Nanobody substitutions against a YdhG-like protein

The target is the YdhG-like domain-containing protein from Winkia.

Target sequence: MADISIFKDFIASVSEGEARDSYAGLLEWVATKFPELEPVIKWNKPMFLLDGTFIFGLYAATKHMSVAVEKNIFEQFLPKIEQAGYTHGKKLFRIRYDQETNYDLLEEILRAQIEDKRGLDRFWK

Starting nanobody, numbered sequentially rather than by an antibody scheme: QLQLVESGGGLVQAGGSMRLSCAASRNIYFYSMGWHRQAPGKQRELVAKIVVDIIEYADSVKGRFTISRDNTKNTVYLQMNSLKVEDTAVYYCAATAGSLLLPYWGQGTQVTVSS

Every structure and every statement about binding here comes from computation, not measurement.

What does F30E, in the nanobody's CDR1, do to the starting design?

Prediction: The mutant ranks worse. Binder Phe30 lies against target Glu18, Asp21 and Ser22, and with glutamate there the complex cannot be modelled reliably. Repulsion from the two acidic neighbours is a likely cause. The starting design stays.

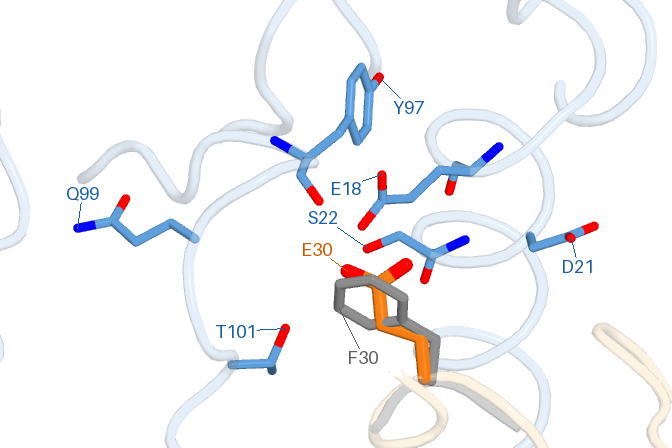
F30E laid onto the starting pose near target Glu18, Asp21 and Ser22, with the old side chain gray, the new one orange and target residues blue. These views use one predicted model apiece and draw its polar contacts as dashes; the text counts only contacts that most of the models share.

How does G98S in CDR3 fare?

Prediction: It is expected to bind more tightly. Binder Gly98 only grazes target Glu28, whereas serine hydrogen-bonds to it and rests against target Ala24. These gains seem to outweigh the loss of binder Val52's contact with target Tyr103 and binder Ala97's backbone hydrogen bond with target Gly25. Binder Asp53 also no longer sits near the like charge of target Glu107, which may help. G98S is carried forward.

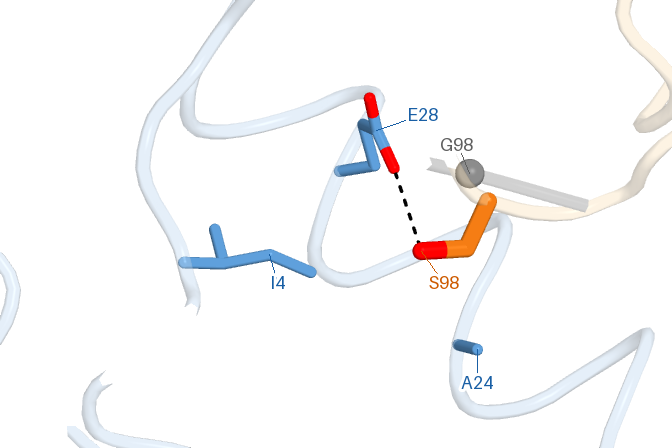
G98S beside target Ile4, Ala24 and Glu28.

What happens with Y29F+L101T, which changes both CDR1 and CDR3?

Prediction: Computed affinity falls sharply. In the best design so far, binder Tyr29 contacts target Tyr103 and binder Leu101 contacts target Arg20. The mutant, which has no dependable pose, loses a hydroxyl at one site and nonpolar reach at the other. Either loss could be responsible, and the pair is dropped.

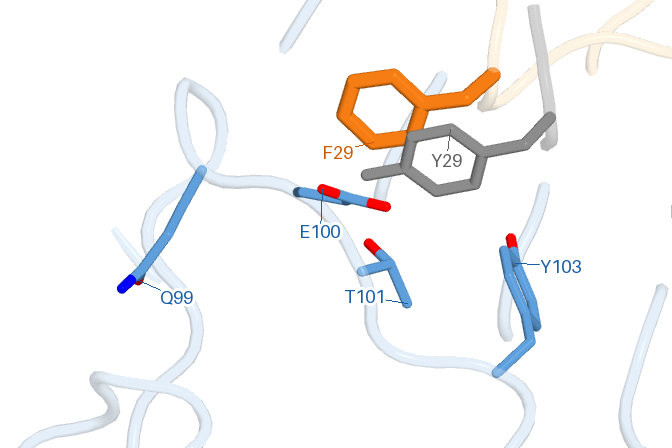
The Y29F substitution near target Glu100, Thr101 and Tyr103.

What is the effect of R26W in CDR1?

Prediction: The mutant is predicted to bind far more weakly. Binder Arg26 lies along target Glu18 and forms a salt bridge with target Asp21. Tryptophan is bulky and uncharged, so it probably suits this acidic patch poorly, and no convincing complex emerges. Arg26 stays.

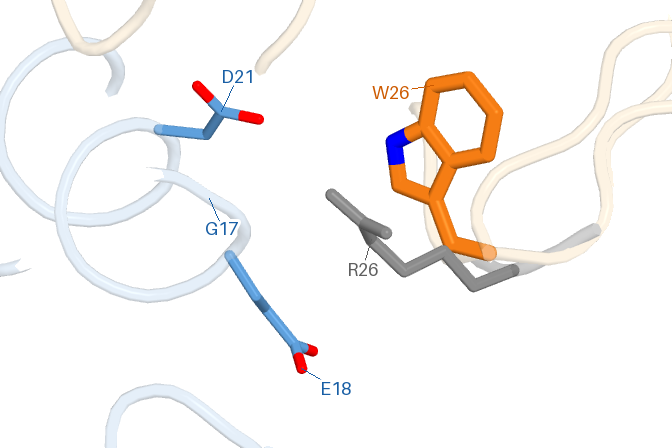
R26W laid onto the earlier design's pose, with target Gly17, Glu18 and Asp21.

How does S99Y in CDR3 compare with the best design so far?

Prediction: It ranks far worse and is set aside. Binder Ser99 hydrogen-bonds through its backbone to target Glu28. Tyrosine could in principle keep that bond, so the trouble may be fitting a large ring so close to the target helix. The mutant's placement is too uncertain to confirm this.

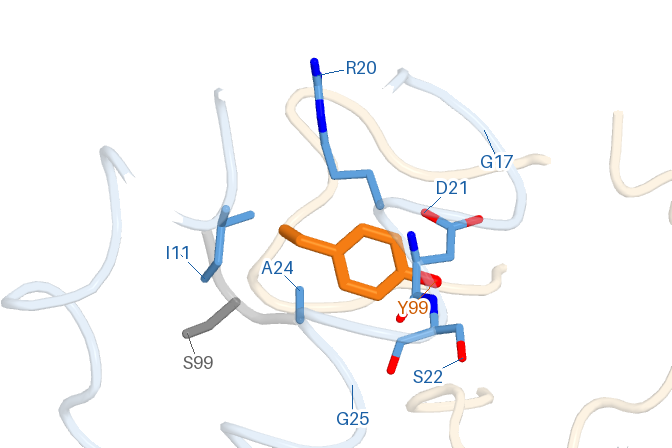
S99Y superimposed on the earlier design's pose, near target Arg20, Asp21 and Ala24.

What about L100Y, one position further along?

Prediction: Modelled affinity decreases. Binder Leu100 nestles against target Ile4, Ser5 and Lys8, while the tyrosine mutant has no well-defined binding mode. This patch may fit a branched aliphatic side chain better than a longer ring with a polar tip. Leu100 is retained.

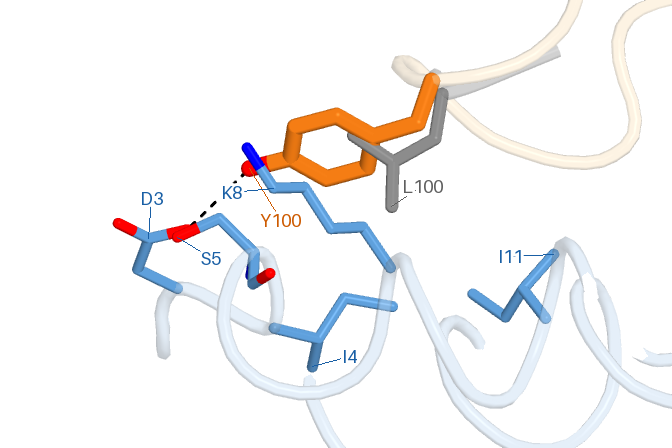
L100Y among target Ile4, Ser5, Lys8 and Ile11.

What does V52L+L102P, in CDR2 and CDR3, do?

Prediction: The pair is expected to help. Binder Val52 touches target Trp29, and the longer leucine reaches target Thr32 as well. Binder position 102 makes no steady target contact as either leucine or proline, and binder Phe30 loses touch with target Ser22. Wider nonpolar packing could explain the gain, but so could a proline-stiffened CDR3, and neither substitution is tested alone. Both are carried forward.

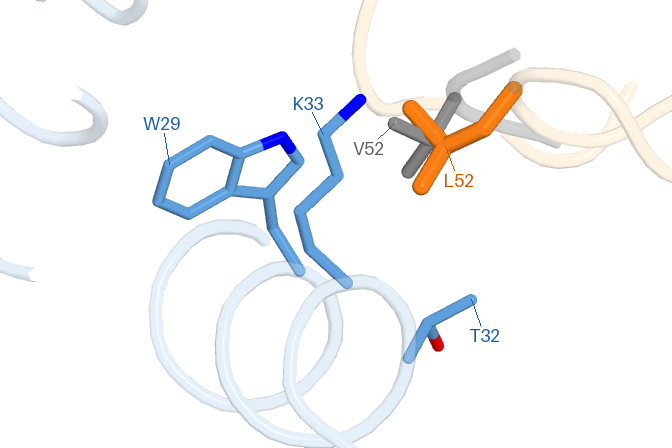
The V52L substitution beside target Trp29, Thr32 and Lys33.

How does the design respond to I28V+A97W, in CDR1 and CDR3?

Prediction: Expected affinity drops steeply. Binder Ile28 has no lasting contact with the target, while binder Ala97 sits directly against target Asp21. Crowding by tryptophan is plausible, but the mutant cannot be placed with confidence, and valine might also alter the shape of CDR1. Neither is kept.

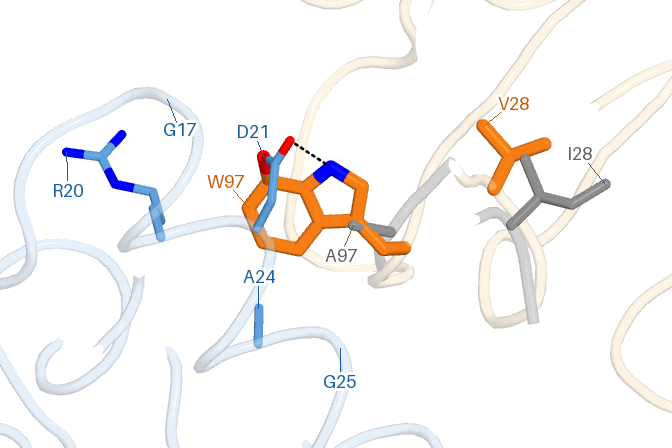
I28V+A97W, shown with target Arg20, Asp21, Ala24 and Gly25.

Back in CDR1, what comes of F30I?

Prediction: The mutant ranks better. Binder Phe30 by now contacts target Asp21, Gly25 and Tyr103. Isoleucine keeps the latter two and trades Asp21 for target Trp29, although binder Ser99 loses a hydrogen bond to target Glu28. Taken with the glutamate result, this suggests that the site favors a compact hydrophobic group able to settle beside the target's aromatic rings. F30I joins the best design so far.

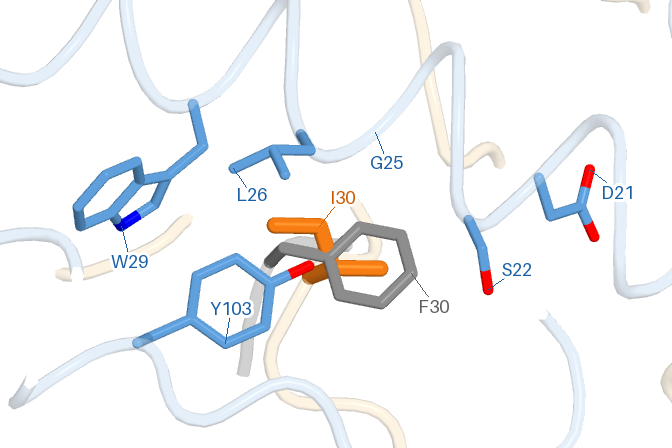
F30I with target Asp21, Gly25, Trp29 and Tyr103.

What follows from R26N in the same loop?

Prediction: Binding is predicted to be weaker. The short, neutral asparagine only brushes target Glu18 and lacks binder Arg26's salt bridge to target Asp21. Since tryptophan also ranks below arginine, a positive charge on a long, flexible side chain appears to matter here. Arginine remains.

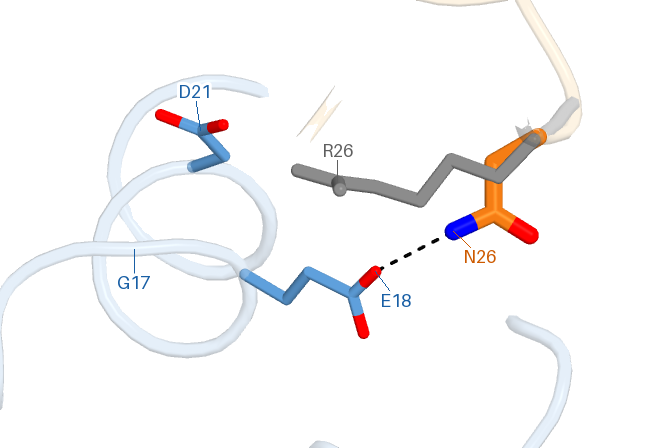
R26N near target Gly17, Glu18 and Asp21.

Where does Y31F, also in CDR1, rank?

Prediction: It ranks about the same as the best design so far. Binder Tyr31 both leans on target Asp21 and hydrogen-bonds to it. Phenylalanine keeps only the packing, while binder Ser99 regains its hydrogen bond to target Glu28. The hydroxyl may contribute little, or the two changes may cancel. Tyr31 is kept.

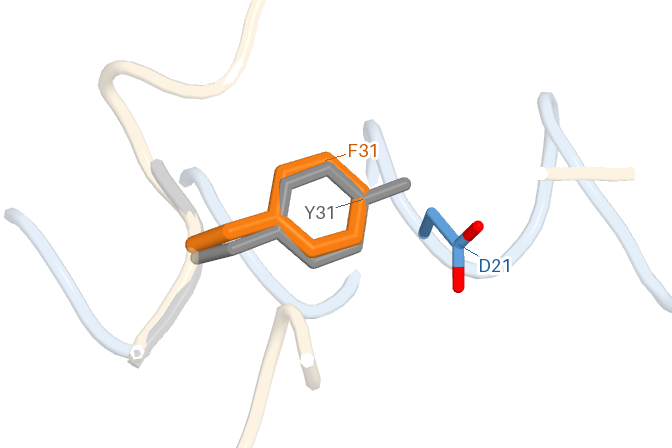
Y31F next to target Asp21.

What results from Y29D+S98N, in CDR1 and CDR3?

Prediction: The combination is expected to hurt badly. At this stage binder Tyr29 lies against target Trp29 and Tyr103 and hydrogen-bonds to the tryptophan, while binder Ser98 touches target Ala24 and hydrogen-bonds to target Glu28. Aspartate removes the aromatic surface, and asparagine may be too large for serine's place. With two changes and no trustworthy pose, the cause stays open. Both are discarded.

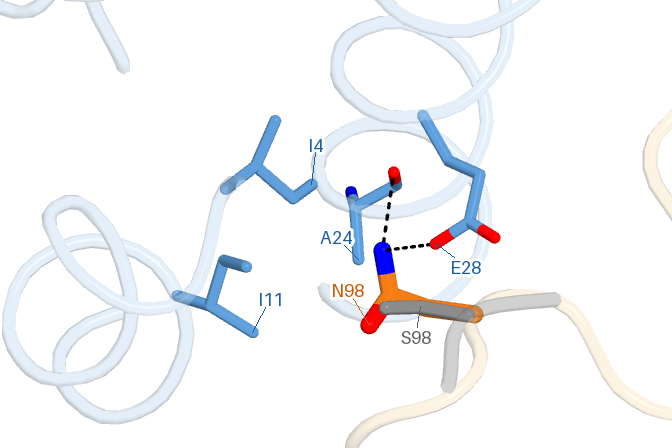
The S98N substitution near target Ile4, Ile11, Ala24 and Glu28.

How does Y31P+L101E, in the same two loops, turn out?

Prediction: It ranks far worse and is not kept. Binder Tyr31 engages target Asp21, and binder Leu101 covers target Arg20 and Ala24. The mutant yields no reliable complex. Proline removes the ring and may distort CDR1, while glutamate replaces a nonpolar contact with a charge. Their effects cannot be separated, but any attraction to target Arg20 seems insufficient to compensate.

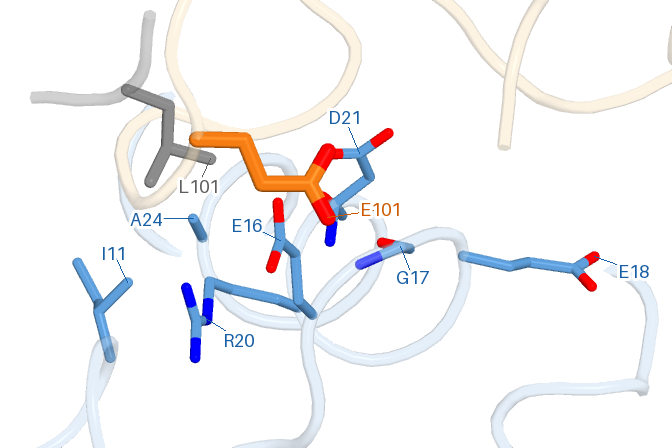
The L101E substitution laid onto the earlier design's pose, near target Arg20, Asp21 and Ala24.

What does V51Y in CDR2 do?

Prediction: Computed affinity rises. Binder Val51 makes no consistent target contact, but tyrosine reaches target Met1 and Thr32 and hydrogen-bonds to the backbone of target Trp29. Binder Ser98 also gains packing against target Glu28. The ring probably spans a gap that valine cannot, bringing its hydroxyl to the helix. V51Y is carried forward.

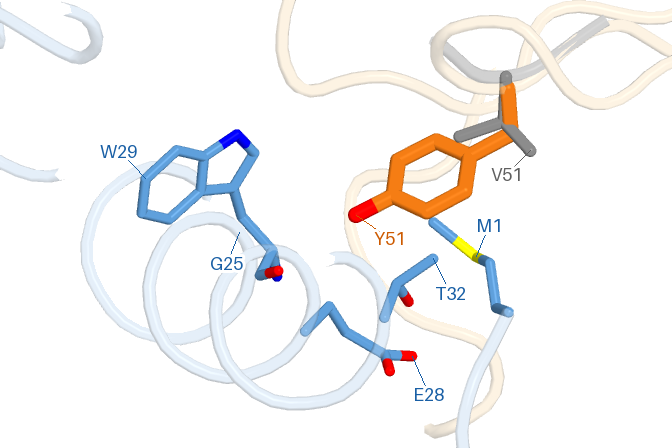
V51Y with target Met1, Glu28, Trp29 and Thr32.

What about Y51D at that same position?

Prediction: The mutant is expected to bind much more weakly. Aspartate loses binder Tyr51's contacts with target Met1, Trp29 and Thr32, and binder Ser98 shifts its packing from target Glu28 to Ala24. Like valine, aspartate seems too short to reach, and its charge may be unwelcome near target Glu28. Tyr51 stays.

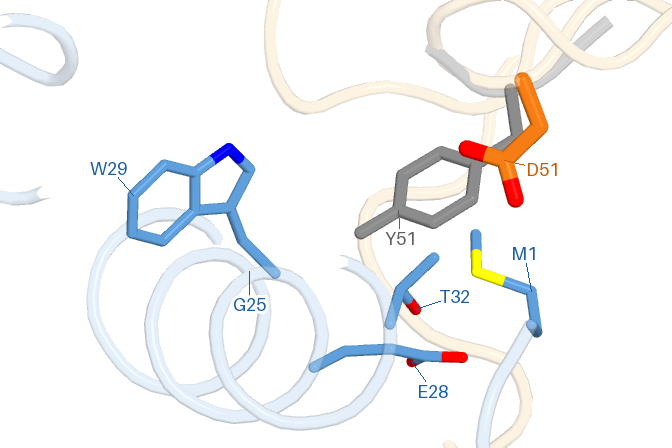
Y51D with target Met1, Glu28, Trp29 and Thr32.

How does T96P in CDR3 affect the design?

Prediction: Modelled affinity falls. Binder Thr96 has only a glancing contact with target Met1, and proline has no steady one. Binder Ser98 and Leu101 gain contact with target Ala24, while Ser98 stops packing against target Glu28. These small shifts do not clearly explain the result, though proline may constrain the loop unfavorably. Thr96 is retained.

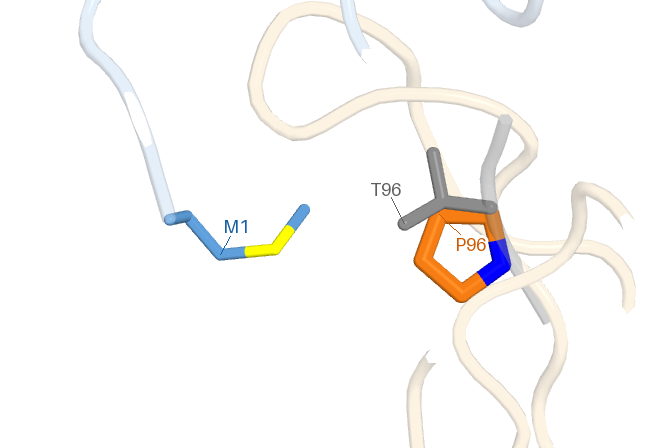
T96P beside target Met1.

The best design overall carries F30I+V51Y+V52L+G98S+L102P. It ranks far better than the start, and its interface is predicted with confidence.

Final sequence: QLQLVESGGGLVQAGGSMRLSCAASRNIYIYSMGWHRQAPGKQRELVAKIYLDIIEYADSVKGRFTISRDNTKNTVYLQMNSLKVEDTAVYYCAATASSLLPPYWGQGTQVTVSS

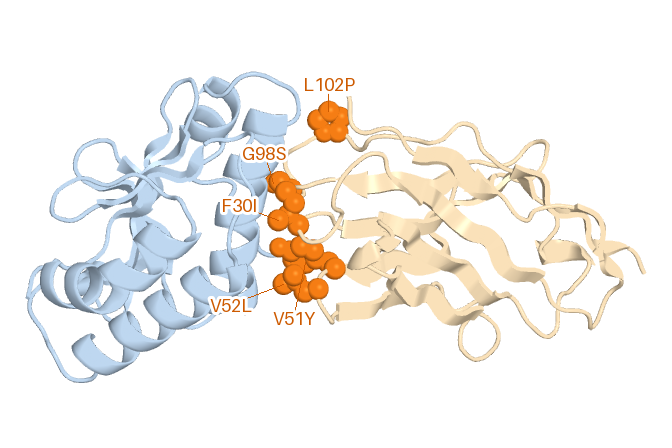
The whole final complex, with the target pale blue, the binder pale orange and the side chains that differ from the start as orange spheres.

What does this target want from a binder? At the acidic patch of target Glu18 and Asp21, the predictions favor a long, positive side chain, supplied by binder Arg26. Binder Tyr31 and Tyr104 also hydrogen-bond to Asp21, and the small Ala97 rests against it. Phenylalanine serves about equally well at position 31, while position 104 is untested.

Around target Gly25, Trp29, Thr32 and Tyr103, the predictions favor hydrophobic and aromatic groups. The clearest cases are isoleucine at binder position 30 and tyrosine at 51, which adds both packing and a hydrogen bond to the target backbone. Binder Tyr29 and Leu52 cover the same surface, though their support comes only from paired substitutions.

In CDR3, the predictions favor small serines at binder positions 98 and 99 to hydrogen-bond with target Glu28, and leucine at 100 against target Ile4, Ser5 and Lys8. Binder Leu101, against target Arg20, and Pro102, without a steady contact, are not assessed on their own.

The models argue against acidic residues at binder positions 30 and 51, losing the charge at 26, tyrosine at 99 or 100, and proline at 96. Tryptophan at 97 is also suspect, on paired evidence. Added bulk appears useful where it reaches uncovered target surface, and costly where the binder already lies close.